The binder covers a patch of the target, a lipoprotein, made of β-strands and their neighbouring loops. Aromatic and other nonpolar side chains lie across this surface, interspersed with acidic groups.

Target sequence: MAEPLSDEVTITLQALLTGAHPVSGALRAQMPYTRVTGRCGCGCVTVDLTVERNQVPPAPAHGNPAADAWYVVPEDAGVMVFTKDGYLSLLEIYSASSEPITNWPEPRFVER

The starting design is a 69-residue helical minibinder: MKEIIKFLKEGVKAFKELKKKKGKLRKSQEIFIELVEEAIEKGDEEKRYHLKYSGFPFQVEMAKKILKQ

Predicted complex (target, then binder):
């Protein structure tokens, strides 16, 4: 059962996909057609993403992760967005401590 | 660029050892293994460079610390 993007996932993706880069723009355009289709079993906020591929084109060729950043508040953590075949597929957060991160950090603390 | 290849191979080894110790990997770590193997097989220097200067070095360092415990 697919779920809509939460507000936090939406805000995090927007922060990672900001700017004029053609890949970022294409991936942002996919967001209205993207659903959460999986979660990490560890209790962290990492989500599997699935795009309705018949509704929106794939992003131009790019490397994975398609975007990444890190946070220092409240703790050292990294965030990565991945694609499959040019479509959003995973938004992952990971910590220096290996403890599950249960909240998306605020976008203003992103350092790219 | 042989230092980038060495780093990427060491990262794959660390994640595979971490998988043995913990029984599973984060999805990003599984993806890293696939991306590195593909980038080395195809001789894709740009993708190897992209991986080296992403957030993956941080994850490799964390994996190495866990393996030392």
């Amino acid at each position: 059962m697919a779920e809509p993007l939460s507000d936090e996932v939406t805000i995090t993706l927007q922060a990672l996909l900001t700017g004029a880069h053609p890949v970022s723009g294409a991936l942002r355009a996919q967001m209205p057609y993207t659903r959460v289709t999986g979660r990490c079993g560890c209790g962290c906020v990492t989500v599997d993403l699935t795009v309705e591929r018949n509704q929106v084109p794939p992003a131009p060729a790019h490397g994975n992760p398609a975007a990444d950043a890190w946070y220092v508040v409240p703790e050292d953590a990294g965030v990565m967005v991945f694609t499959k075949d040019g479509y959003l597929s995973l938004l992952e957060i990971y910590s220096a401590s290996s403890e599950p991160i249960t909240n998306w950090p605020e976008p203003r603390f992103v350092e790219r | 660029m042989k230092e980038i290849i060495k780093f990427l191979k060491e990262g794959v080894k660390a994640f595979k050892e971490l998988k043995k110790k913990k029984g599973k990997l984060r999805k990003s770590q599984e993806i890293f293994i696939e991306l590195v193997e593909e980038a080395i097989e195809k001789g894709d220097e740009e993708k190897r460079y992209h991986l080296k200067y992403s957030g993956f070095p941080f994850q490799v360092e964390m994996a190495k610390k866990i393996l030392k415990q």

All structures and outcomes here are computed from models of the interface, not measured. At the outset, binder residues 26 to 28 meet target Asp48, Phe82, Leu90, Glu92 and Tyr94. Binder Leu35, His50 and Ser54 rest against the target loop spanning Gly63 to Pro65, while the binder's fourth helix reaches target Asp68, Met80, Tyr94 and Ala96. Each step mutates the incumbent, meaning the best binder so far, and is compared with it.

The first step, Phe58Asn, leaves predicted affinity about the same. In the fourth helix, the phenylalanine lies against target Tyr94 and Ala96, whereas the small, polar asparagine only grazes target Trp70. Giving up the ring costs so little that its contacts probably contribute little. The starting design remains the incumbent.

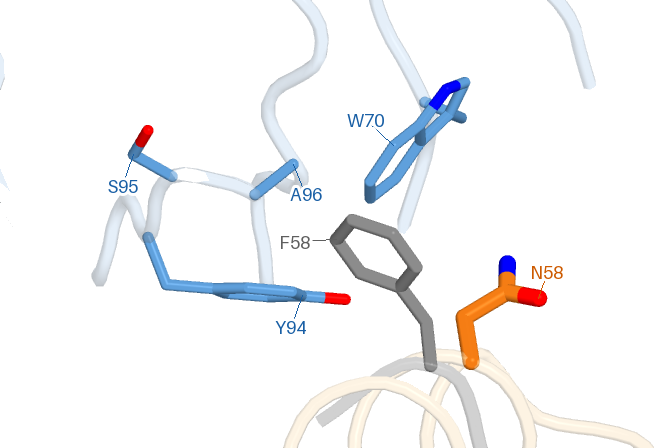
Phe58Asn is shown with the old side chain in gray, the new one in orange, and target Trp70, Tyr94 and Ala96 in blue. Only one of the repeated predictions is pictured each time, with dashes for its possible hydrogen bonds; the description keeps to bonds found in a majority of the models.

With His50Asn + Gly55Ile, predicted affinity decreases. In the third helix, His50 touches target Gly63 and hydrogen-bonds to the backbone of Pro65; the shorter asparagine makes no lasting contact. Ile55 adds contacts with target Trp70, Gly78 and Met80 but lacks the glycine's backbone hydrogen bond to Tyr94. Binder Phe32 also replaces Phe56 against target Pro65, Met80 and Phe82. Either mutation could be responsible, and neither is kept.

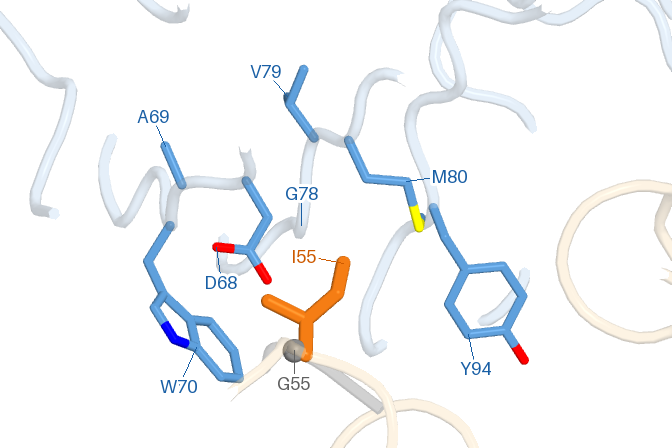
Gly55Ile is shown near target Asp68, Trp70, Gly78 and Met80.

Phe58Arg increases predicted affinity and becomes the incumbent. The side chain leaves target Tyr94 and Ala96 and settles against Trp70. Arginine's flat, positively charged end suits the face of a tryptophan ring, and its charge suits an acidic surface. Both may explain why it helps where asparagine does not.

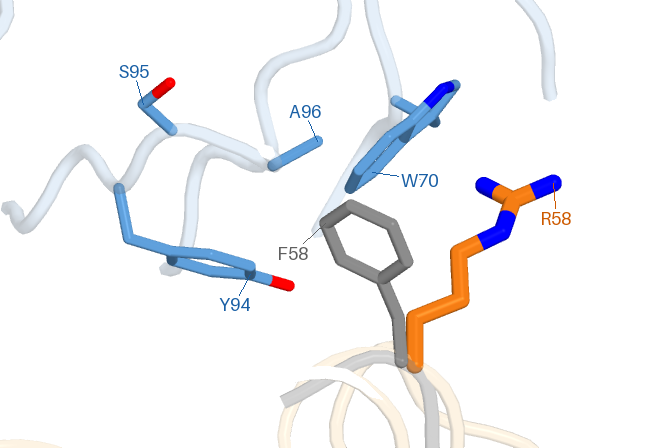
Phe58Arg is shown beside target Trp70, Tyr94 and Ala96.

Gly55Met lowers predicted affinity. At the start of the fourth helix, methionine retains the backbone hydrogen bond to target Asp68, adds one to Tyr94, and touches Ala69, Trp70 and Met80. Binder His50, however, loses a hydrogen bond to the backbone of target Gly63. Fitting a side chain where glycine has none may disturb the neighbours, though the contacts do not clearly explain the decrease. The mutation is set aside.

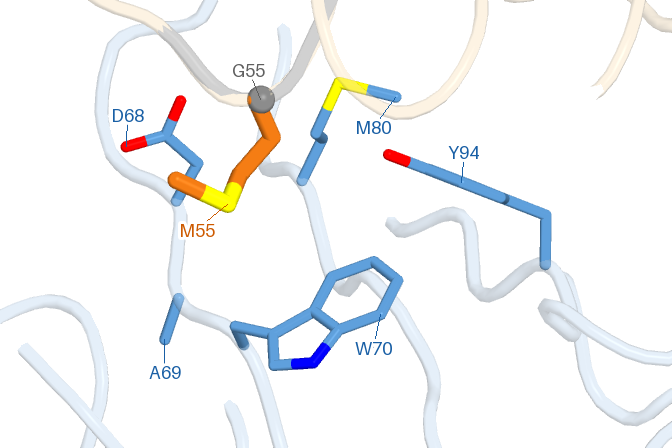
Gly55Met is shown among target Asp68, Ala69, Trp70, Met80 and Tyr94.

Predicted affinity increases with Gly55Met + Gln59Met + Met62Asp, all in the fourth helix, and all three are carried forward. Met55 spreads over target Ala69, Trp70, Gly78, Met80 and Tyr94. Met59 reaches Trp70 and Met80 as well as the Tyr94 that glutamine touches, and Asp62 exchanges nonpolar contact with Tyr94 and Ala96 for a hydrogen bond to Tyr94. Binder Arg58 gains a salt bridge to target Asp76, while binder Arg26 loses its bridge to Glu92.

Since Gly55Met alone is unfavorable, the gain depends on one or both of its partners. Plausibly, the flexible methionines together cover the nonpolar patch better than Met55 can beside a polar glutamine.

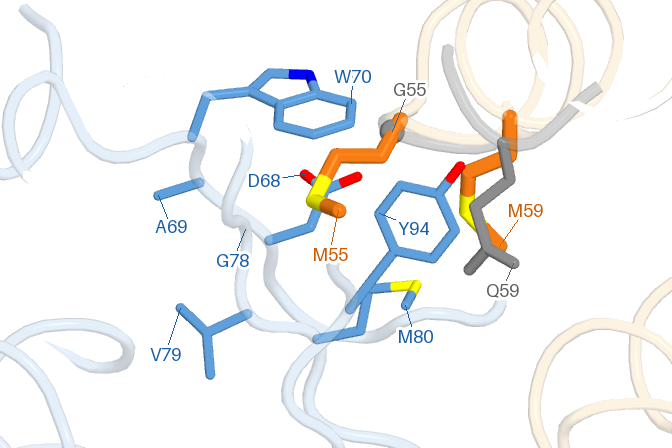
Gly55Met and Gln59Met are shown with target Asp68, Trp70, Met80 and Tyr94.

Leu35Phe brings a large decrease in predicted affinity and is discarded. Both side chains touch target Asn64 from the second helix. Elsewhere, binder Met55 loses target Ala69 and binder Asp62 gains Ala96, changes too modest to explain the result. The rigid ring may fit poorly in the space leucine occupies.

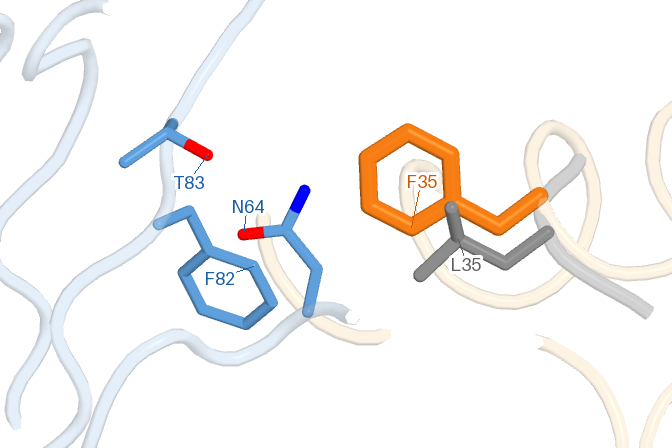
Leu35Phe is shown near target Asn64 and Phe82.

For Arg26Pro + Leu35Ile, predicted affinity falls sharply. Arg26, in the loop before the second helix, rests on target Tyr94 and hydrogen-bonds to the backbone of Ser95. Proline, which restricts the backbone and cannot donate a hydrogen bond, merely brushes Glu92. Ile35 keeps target Asn64 and adds Phe82, but binder Phe56 loses Pro65 and Phe82. The lost grip at position 26 is a likely cause, although the branched isoleucine may contribute. The incumbent stands.

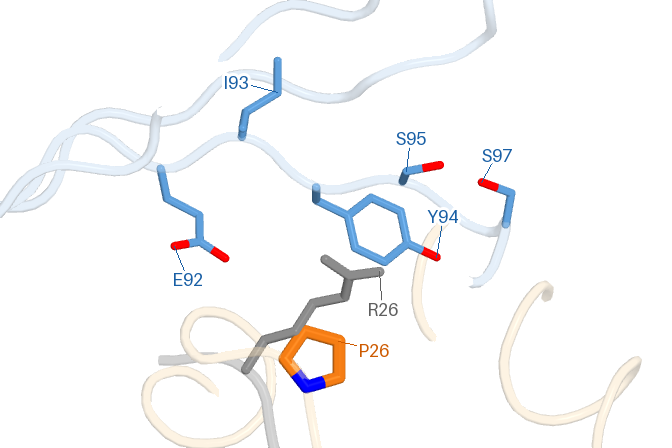
Arg26Pro is shown beside target Glu92, Tyr94 and Ser95.

His50Phe + Asp62Arg also decreases predicted affinity greatly and is dropped. Phenylalanine stays against the target loop at Asn64 and Pro65 but cannot make histidine's hydrogen bond. Arg62 extends over target Tyr94, Ala96 and Ser97, trading the hydrogen bond to Tyr94 for one to the Ser97 backbone. Farther away, binder Ser28 loses its backbone hydrogen bond to target Glu92. The new contacts apparently fail to make up for the lost polar ones, but the two mutations cannot be judged separately.

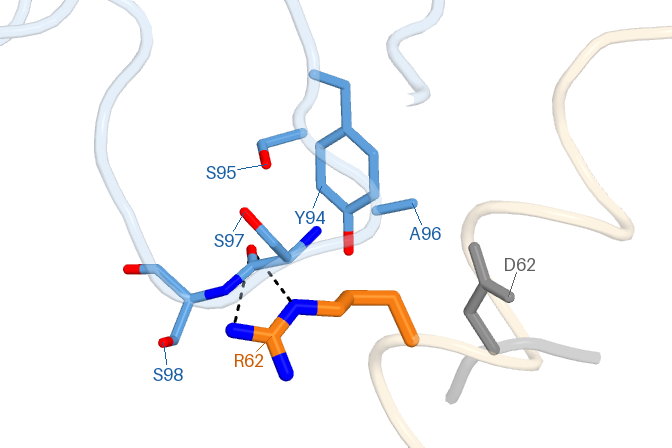
Asp62Arg is shown with target Tyr94, Ala96 and Ser97.

Arg26Tyr + Phe56Tyr raises predicted affinity, giving a new incumbent. Tyr26 preserves the contact with target Tyr94 and the hydrogen bond to the Ser95 backbone, and also lies against Glu92. Binder Lys27 gains a backbone hydrogen bond to that glutamate. In the fourth helix, Tyr56 keeps target Pro65 but lets go of Phe82. A broad ring with a polar tip may seat the binder's loop better against the strand, though either tyrosine could supply the gain.

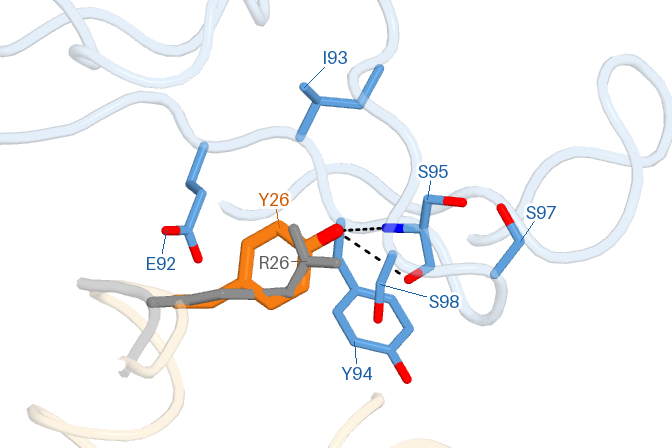
Arg26Tyr is shown alongside target Glu92, Tyr94 and Ser95.

Predicted affinity decreases with Lys27Asp + Asp62Asn, so neither is retained. Lys27, in the second helix, forms a salt bridge with target Asp48 and leans on Leu90. Aspartate loses both and places a negative charge near Asp48 and Glu92. Asn62 still hydrogen-bonds to target Tyr94 and adds a bond to the Ala96 backbone. Charge repulsion at position 27 is therefore the more likely explanation.

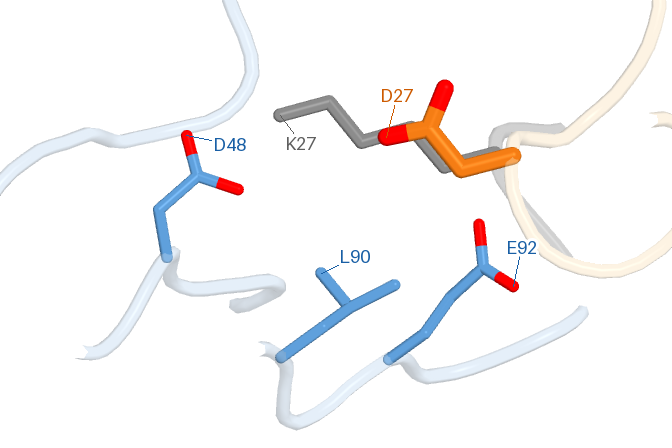
Lys27Asp is shown near target Asp48, Leu90 and Glu92.

Lys6Asn + Lys22Gln + Arg48Phe makes no appreciable difference to predicted affinity, and the incumbent stays. These positions, in the first and third helices, have no persistent contact with the target before or after mutation. The salt bridge from binder Arg58 to target Asp76 disappears, which suggests that this bridge is not essential.

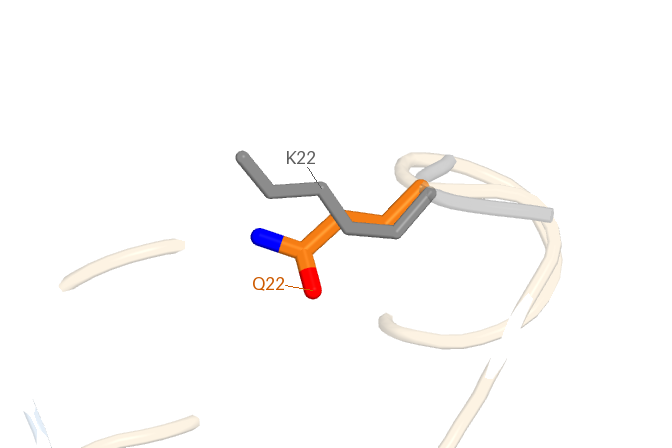
Lys22Gln is shown, with no target residue close enough to draw.

With Glu3Lys, predicted affinity goes down, and the mutation is rejected. Neither side chain engages the target from this spot in the first helix. Binder Met55, Arg58 and Met59 lose contacts with target Ala69, Asp76 and Trp70, respectively, but nothing links these losses directly to position 3. One possibility is an effect on the fold, since the start of a helix generally favors negative charge.

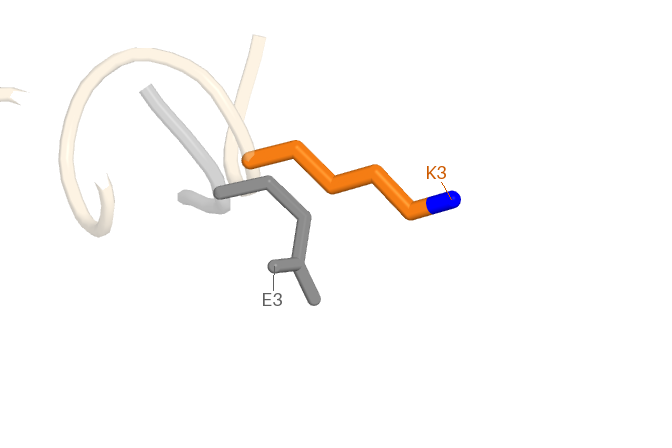
Glu3Lys is shown without target residues, as none lies nearby.

A steep decrease in predicted affinity follows Lys24Arg + Ser28Asp, and the pair is discarded. The loop residue Lys24 only skims target Cys42, so arginine has little to lose there. Ser28, in the second helix, sits against target Met80 and Phe82 and hydrogen-bonds to Glu92 through both backbone and side chain. Aspartate forfeits these interactions and brings its own negative charge up to Glu92. Binder Tyr26 also loses its hold on target Glu92, Tyr94 and Ser95. Repulsion at position 28 probably unseats the neighbouring loop.

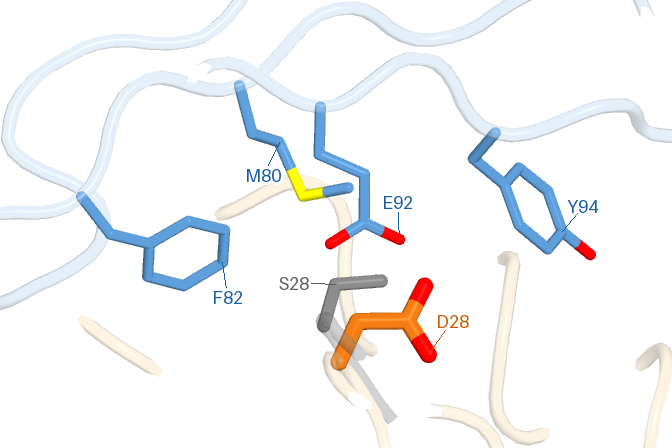
Ser28Asp is shown among target Met80, Phe82, Glu92 and Tyr94.

Leu51Met + Arg58Lys lowers predicted affinity by a wide margin and is not kept. Position 51, in the third helix, makes only glancing contact with target Asn64 in either form. Lys58 still touches target Trp70 but lacks the salt bridges that the incumbent's arginine makes with Asp76 and Glu111. Arginine's broader charged group may be better able to engage the ring and the acids together, although an effect of Met51 cannot be excluded.

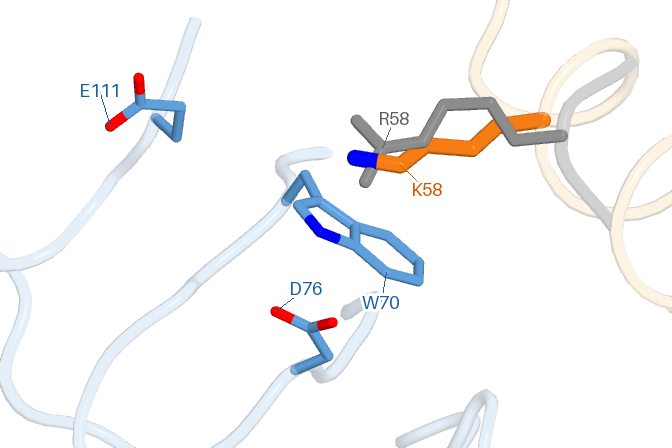
Arg58Lys is shown with target Trp70, Asp76 and Glu111.

Ile40Leu increases predicted affinity and joins the incumbent. Neither residue makes sustained contact with the target, so the interface offers no explanation. Leucine generally favors helices more than isoleucine does and may steady the binder's second helix.

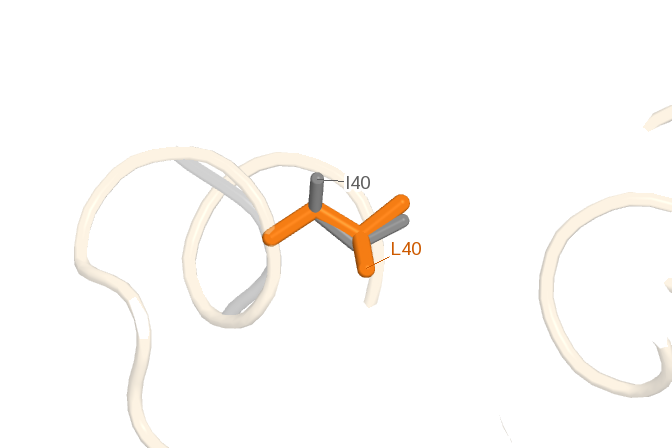
Ile40Leu is shown, with no target residue near enough to appear.

Ser28Ala causes a large decrease in predicted affinity, and serine is retained. Alanine keeps the contacts with target Met80 and Phe82 and the backbone hydrogen bond to Glu92, but loses the side-chain bond to that glutamate. Some contacts of the fourth helix also lapse. Because the mutation removes only a hydroxyl, it suggests that small size is not enough here: the position also needs a hydrogen-bond donor for Glu92.

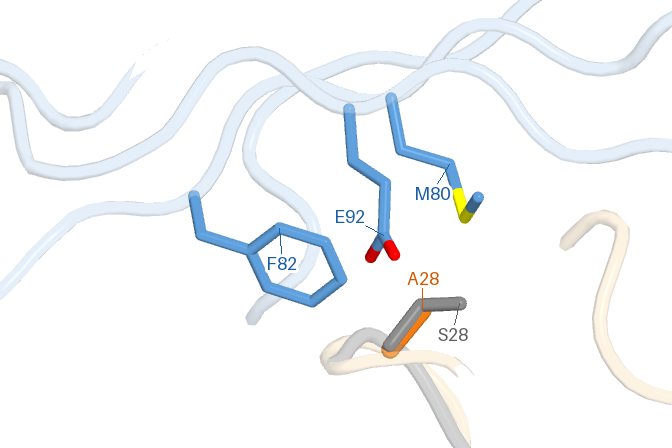
Ser28Ala is shown beside target Met80, Phe82 and Glu92.

The best design overall carries Arg26Tyr + Ile40Leu + Gly55Met + Phe56Tyr + Phe58Arg + Gln59Met + Met62Asp. Its predicted affinity is far higher than that of the starting design, and its interface is modelled with confidence.

Final sequence: MKEIIKFLKEGVKAFKELKKKKGKLYKSQEIFIELVEEALEKGDEEKRYHLKYSMYPRMVEDAKKILKQ

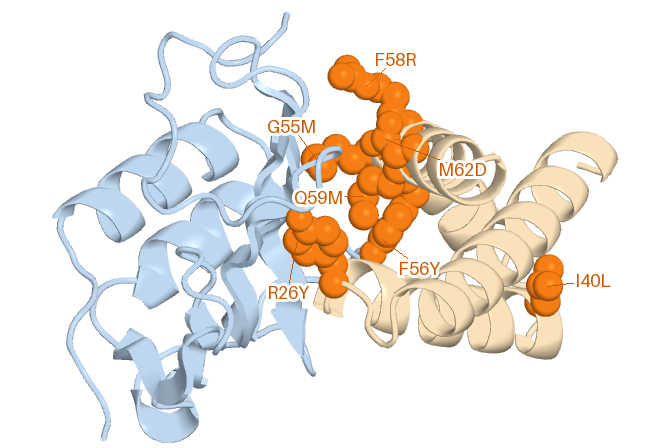
The final complex is shown with the target in pale blue, the binder in pale orange, and the side chains that differ from the start as orange spheres.

The predictions favor a binder that covers this target's nonpolar patches while pairing with the polar groups around them. Near target Glu92 and Asp48, that means a small hydroxyl-bearing serine at binder position 28, a positive lysine at 27, and a residue such as tyrosine at 26 that reaches Tyr94 and the Ser95 backbone. Over target Trp70 and Met80, it means flexible methionines at 55 and 59, adopted together with an aspartate at 62 that hydrogen-bonds to Tyr94. Arginine is preferred at 58, beside target Trp70, Asp76 and Glu111. Along the target loop from Gly63 to Pro65, the favored design keeps leucine at 35 and a hydrogen-bonding histidine at 50, with tyrosine at 56.

The predictions disfavor loss of the hydroxyl at 28, an aromatic ring at 35, and methionine at 55 without changes to its neighbours. On the evidence of combined mutations, they also argue against acidic residues at 27 or 28, proline at 26 and lysine at 58. Positions away from the interface deserve care too, since mutations at 3 and 40 shift predicted affinity without engaging the target.